# Nanobody recognition of a colicin D C-terminal domain-containing protein

The target was the colicin D C-terminal domain-containing protein of Micromonospora endolithica.

Target sequence: MSEYGLRCHAPQGVAGFDAFEAALHAFVAAPGTLRVTGTYTRMPDEPVILNHNRTTRQVVIQKTATGEFVSGWTMSEAQLGYVVRDRRLGGGS

Starting nanobody, numbered sequentially along the chain: QVQLQESGGGLVQAGGSLRLSCAASGRLSSNNIMGWYRQAPGKERELVATILTDGRANYADSVRGRFTIARDNAKNTVYLQMNSLNPEDTAVYYCNALDFGTQEEGIYSYWGQGTQVTVSS

Predicted complex (target, then binder):
Amino acid sequence: MSEYGLRCHAPQGVAGFDAFEAALHAFVAAPGTLRVTGTYTRMPDEPVILNHNRTTRQVVIQKTATGEFVSGWTMSEAQLGYVVRDRRLGGGS
Amino acid sequence: QVQLQESGGGLVQAGGSLRLSCAASGRLSSNNIMGWYRQAPGKERELVATILTDGRANYADSVRGRFTIARDNAKNTVYLQMNSLNPEDTAVYYCNALDFGTQEEGIYSYWGQGTQVTVSS
Repeated sequence: MSEYGLRCHAPQGVAGFDAFEAALHAFVAAPGTLRVTGTYTRMPDEPVILNHNRTTRQVVIQKTATGEFVSGWTMSEAQLGYVVRDRRLGGGS
Repeated sequence: QVQLQESGGGLVQAGGSLRLSCAASGRLSSNNIMGWYRQAPGKERELVATILTDGRANYADSVRGRFTIARDNAKNTVYLQMNSLNPEDTAVYYCNALDFGTQEEGIYSYWGQGTQVTVSS
């Protein structure tokens, strides 16, 4: 799990288990997940790693410097295009 | 709200097989990751297997070759076929769904209540 440097806080709640982090690590480690260093427009001065699957359009964003989880979601086709072409995410339509 | 319901656990002799099922009720997006985790007495919960909506699977080294994960996207149901079971596989098995929202909404995690698997020697 630490081999990809992804770090996140477990969601506060009843579970008390790092299941959220474990599931994110499983995504990042999956054979279909690509990693590129790039930018996220909500954090313009912070390099990020864009962990993404081109087929499902899922993305998990982590800070390059610390590995800290930033956010994730299902990208639009346009957003995926910017990631693939420009290594850039955010603000897409 | 999404709820996950596991089934198929039980007692089995070493060398035997079990098939676990987990069905999601409620609305998962079309873009989620489902998986199985397990927790043995005195140990931390660990990943067993995950599967993406496109069918790509990932396995813990300890179960690779013996367990197979599969999913039915139309039913939002995930299965774990567990073969060649040994006592070290004894644990509560938990189903998980990791749901990727749209429009930068984030990622949501849902868990089942768990199902006991006991492998006797």

All structures and binding effects described here were computed, not measured.

## Binder Leu98 and the target's helix

The first round made the replacement Leu98Arg in the binder's CDR3 loop, where leucine rested against target Phe20, Ala23 and Leu24. The predicted effect was strongly negative, and no reliable binding pose emerged. That helical surface is nonpolar and probably offered nothing to compensate for burying a charge.

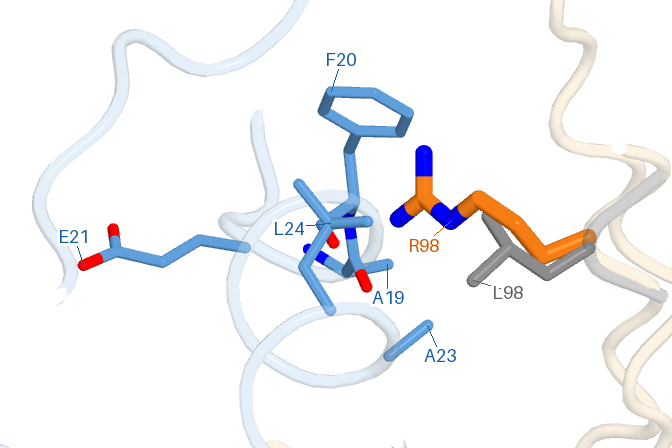
Leu98Arg overlaid on the earlier pose near target Phe20, Ala23 and Leu24, with the old side chain gray, the new one orange and target residues blue. These views use one predicted model apiece and draw its polar contacts as dashes; only those that persist from model to model count as bonds in the text.

Round two tried Leu98Phe against the same target residues. It underperformed the starting design by a wide margin in silico and could not be placed with confidence. Since phenylalanine is also hydrophobic, the site appeared to depend on leucine's size and shape as well as its nonpolar character.

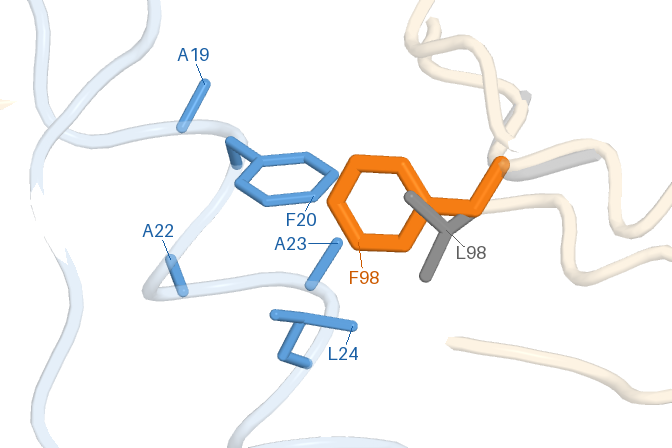
Leu98Phe overlaid on the earlier pose beside target Phe20, Ala23 and Leu24.

## The loops around target Thr74

In round three, Asn31Tyr altered a CDR1 residue that hydrogen-bonded to the backbone of target Thr56 and both bonded to and lay against target Gln58 and Thr74. The variant fell far behind in silico, leaving the starting design as the running best. Its pose was uncertain, plausibly because a bulky ring could not reproduce the close hydrogen bonds of a small amide.

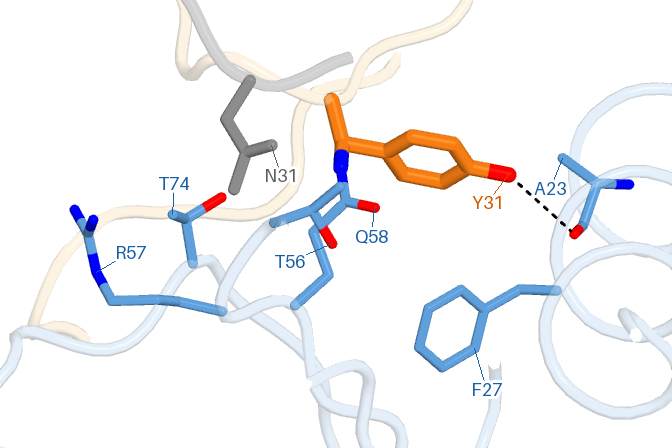
Asn31Tyr with target Thr56, Gln58 and Thr74.

Round four introduced Thr102Arg in CDR3, where threonine only grazed target Thr74. This design outperformed the start in silico and became the running best. The arginine itself merely brushed target Trp73 and Thr74, but contacts shifted elsewhere. Binder Ile33 met target Gln58, binder Tyr37 met target Ala23, and binder Arg45 moved from target Phe17 to Ala19. Binder Thr50 and Asp54 left target Ala26 and Thr56, respectively. The gain may have reflected a small resettling of the nanobody, as no direct arginine contact explained it.

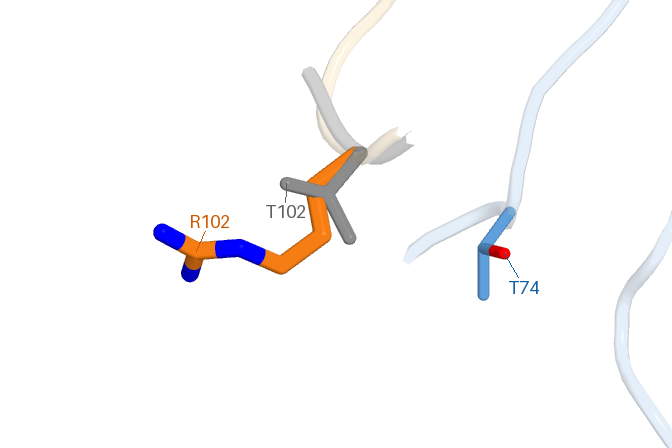
Thr102Arg beside target Thr74.

## Binder Phe100 between helix and strands

With Arg102 carried forward, round five tested Phe100Ser. The ring of this CDR3 residue sat among target Phe27, Gln58, Val60 and Trp73, while its backbone hydrogen-bonded to target Thr74. The predicted effect was large and negative, with no dependable pose. A small, polar serine presumably left the space between the target's helix and strands unfilled.

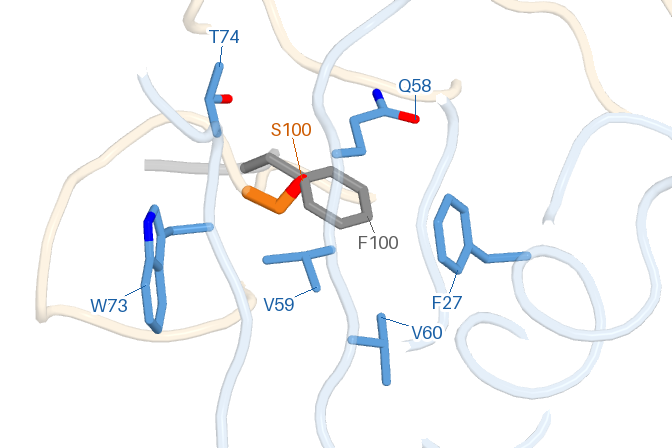
Phe100Ser overlaid on the earlier pose among target Phe27, Gln58, Val60 and Trp73.

Phe100Val, in round six, put a compact hydrophobic side chain among the same neighbors. It badly underperformed the running best in silico, and its placement was unresolved. Valine was probably too short to span the surfaces that the ring had reached.

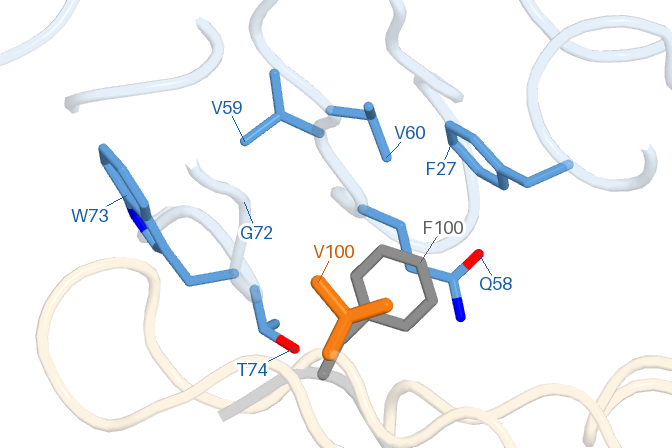
Phe100Val overlaid on the earlier pose near target Phe27, Val60 and Trp73.

Round seven exchanged that ring for a longer aliphatic chain with Phe100Leu. Again the predicted effect was strongly negative, and no convincing complex formed. Hydrophobicity alone seemed insufficient, suggesting that a flat aromatic face mattered beside target Phe27 and Trp73.

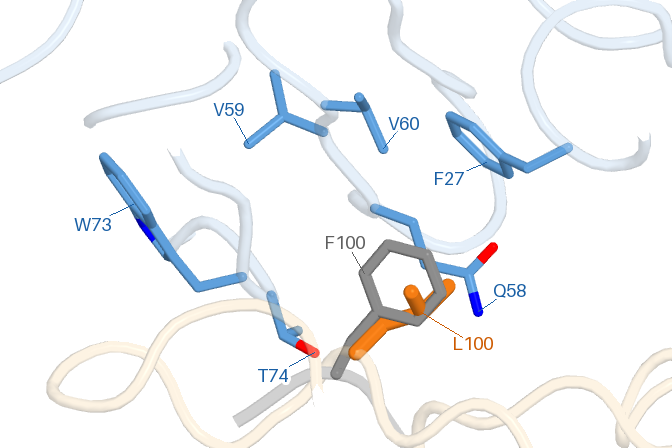
Phe100Leu overlaid on the earlier pose with target Phe27, Val60 and Trp73.

In round eight, Phe100His offered the same pocket a different aromatic ring. The variant underperformed heavily in silico and lacked a trustworthy pose. Histidine is flat but smaller and more polar than phenylalanine, which likely suited these mostly nonpolar surroundings poorly.

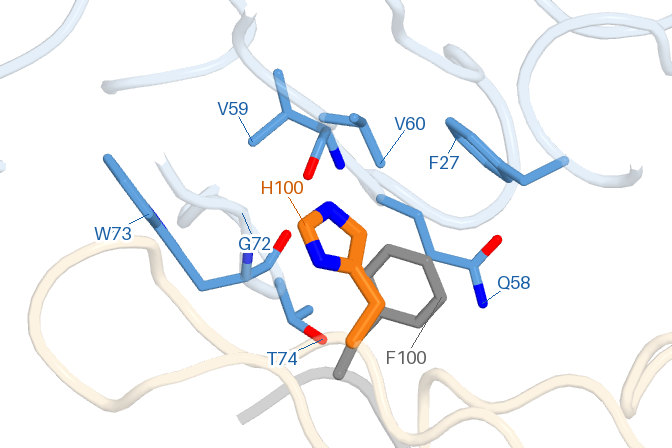
Phe100His overlaid on the earlier pose near target Phe27, Gln58, Val60 and Trp73.

## Polar side chains of CDR3 and CDR1

Round nine made Glu105Ile at a CDR3 position in only glancing contact with target Trp73. The predicted effect was sharply negative. Isoleucine engaged that tryptophan no more closely, while binder Gly106 lost its backbone hydrogen bond to target Gly72 and binder Arg45 left target Ala19. A beta-branched residue may have distorted the neighboring backbone, which would explain how a nearly free side chain could matter.

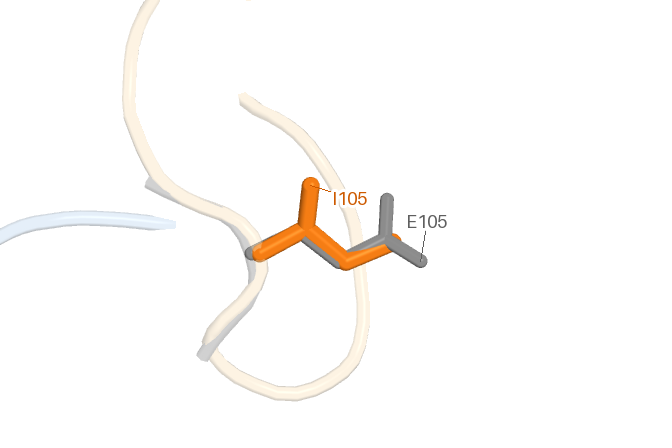
Glu105Ile, with no target residue near enough to be drawn.

Round ten repeated Asn31Tyr, now alongside binder Arg102, with the asparagine still bonded to target Thr56, Gln58 and Thr74. It fell far short of the running best in silico and again gave no reliable pose. The replacement in CDR3 had apparently not made this polar network dispensable.

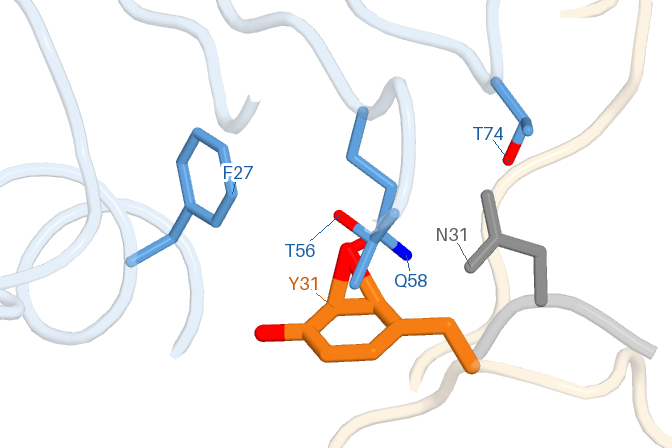
Asn31Tyr near target Phe27, Thr56, Gln58 and Thr74.

Ser109Gly, in round eleven, removed a small CDR3 side chain that leaned on target Phe20. The design underperformed in silico, though less severely than the earlier rejected variants. Glycine scarcely reached Phe20, and although binder Ile107 picked up contact with that ring, binder Tyr37 and Arg45 parted from target Ala23 and Ala19. Reduced packing and a more flexible backbone may both have loosened the fit along the helix.

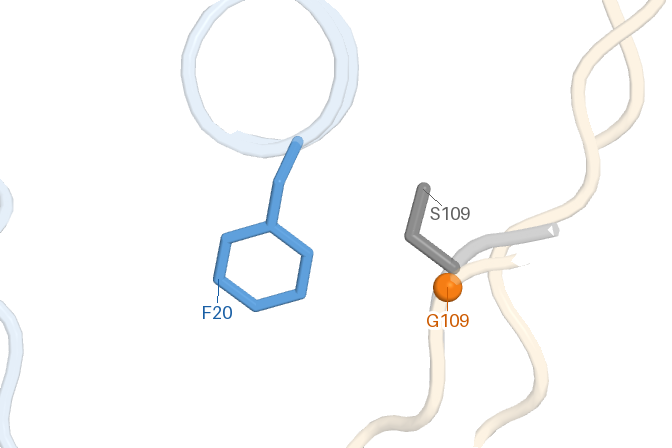
Ser109Gly beside target Phe20.

Round twelve shortened an acidic CDR3 side chain with Glu104Asp. The glutamate had formed a salt bridge with target Arg42 and lain against target Trp73. The predicted effect was positive, and the variant became the running best. Aspartate kept no stable contact with the target, but neighboring binder Gln103 now rested on Trp73 and hydrogen-bonded to target Gln79. Binder Ile107 gained contact with target Phe20, while binder Gly106 lost its backbone bond to target Gly72. The shorter side chain perhaps made room for the glutamine, an arrangement that seemed to outweigh the lost salt bridge.

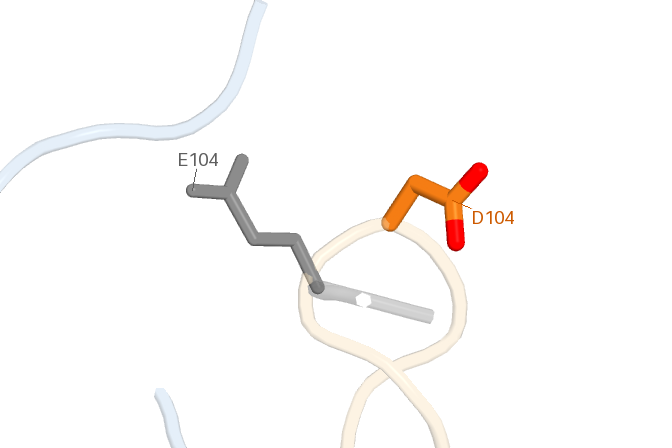
Glu104Asp, with the old binder overlaid on the new pose and no target residue near enough to be drawn.

## Nonpolar side chains of CDR3 and CDR1

On the design carrying Arg102 and Asp104, round thirteen tested Ile107Thr. This CDR3 isoleucine had nestled against target Phe20, Leu24, Phe69 and Gly72. The variant underperformed greatly in silico. Threonine kept the Phe20 contact and formed hydrogen bonds to the Gly72 backbone, and binder Leu98 also reached Phe20, but the rest of the isoleucine's packing disappeared. The new bonds apparently could not repay the lost hydrophobic coverage.

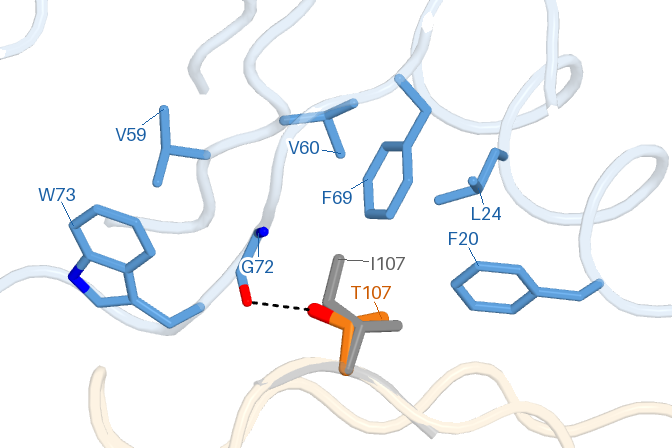
Ile107Thr among target Phe20, Leu24, Phe69 and Gly72.

In round fourteen, Phe100Trp enlarged the binder ring held by target Phe27, Gln58, Val60 and Trp73. A large negative effect was predicted, and the pose was in doubt. The indole was probably too big for a pocket that had also disfavored smaller side chains.

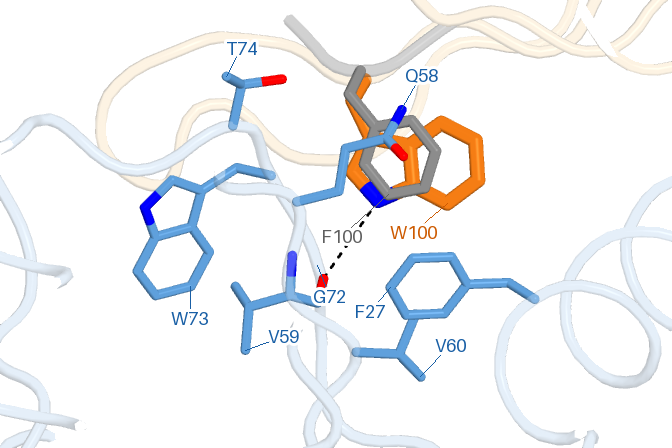
Phe100Trp with target Phe27, Gln58, Val60 and Trp73.

Round fifteen placed a carboxylate among those same target residues with Phe100Asp. It trailed the running best by far in silico and found no credible pose. Aspartate likely combined the loss of ring packing with the cost of removing a charge from water.

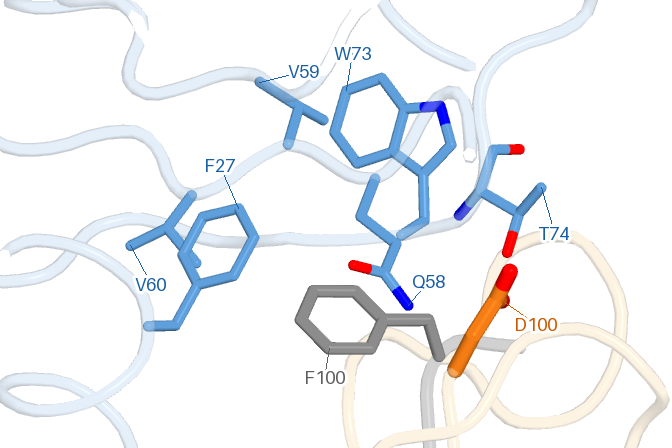
Phe100Asp overlaid on the earlier pose among target Phe27, Gln58, Val60 and Trp73.

Round sixteen made Ile33Asn in CDR1, where isoleucine lay against target Phe27 and Gln58. The variant outperformed the running best in silico and took its place. Asparagine traded that packing for a hydrogen bond to Gln58. Meanwhile, binder Ile107 gained a backbone-to-backbone bond with target Gly72 and lost contact with target Leu24. An amide plausibly made a better partner for the target's glutamine, though the shift in CDR3 may also have contributed.

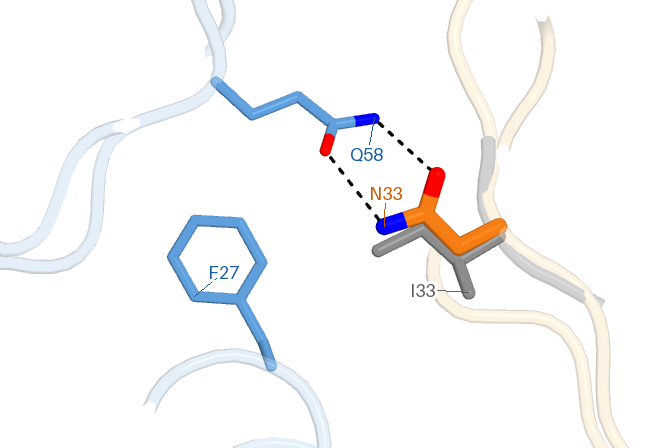
Ile33Asn beside target Phe27 and Gln58.

## The interface as a whole

The best design overall carried Ile33Asn + Thr102Arg + Glu104Asp. It far outperformed the starting nanobody in silico, and its interface was predicted with confidence.

Final sequence: QVQLQESGGGLVQAGGSLRLSCAASGRLSSNNNMGWYRQAPGKERELVATILTDGRANYADSVRGRFTIARDNAKNTVYLQMNSLNPEDTAVYYCNALDFGRQDEGIYSYWGQGTQVTVSS

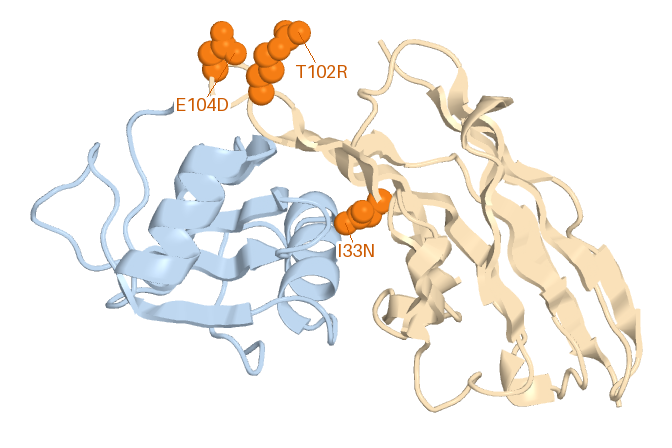
The whole final complex, with the target pale blue, the binder pale orange and the side chains that differ from the start as orange spheres.

The predictions favored a binder with closely fitted nonpolar side chains in CDR3: Leu98 against target Ala23 and Leu24, Phe100 among target Phe27, Gln58, Val60 and Trp73, and Ile107 against target Phe69 and Gly72. Backbone hydrogen bonds tied this loop to target Gly72 and Thr74, and binder Ser109 added a contact with target Phe20.

Around that core, they favored amides. Binder Asn31 bonded to target Thr56, Gln58 and Thr74, binder Asn33 to target Gln58, and binder Gln103 to target Gln79. Arginine at binder position 102 and the shorter acid at 104 were also preferred, probably for indirect effects on the fit.

The binder replacements to avoid, by these predictions, were any of those tried at Phe100, arginine or phenylalanine at 98, a bulky tyrosine at 31, a polar threonine at 107, isoleucine at 105 and glycine at 109.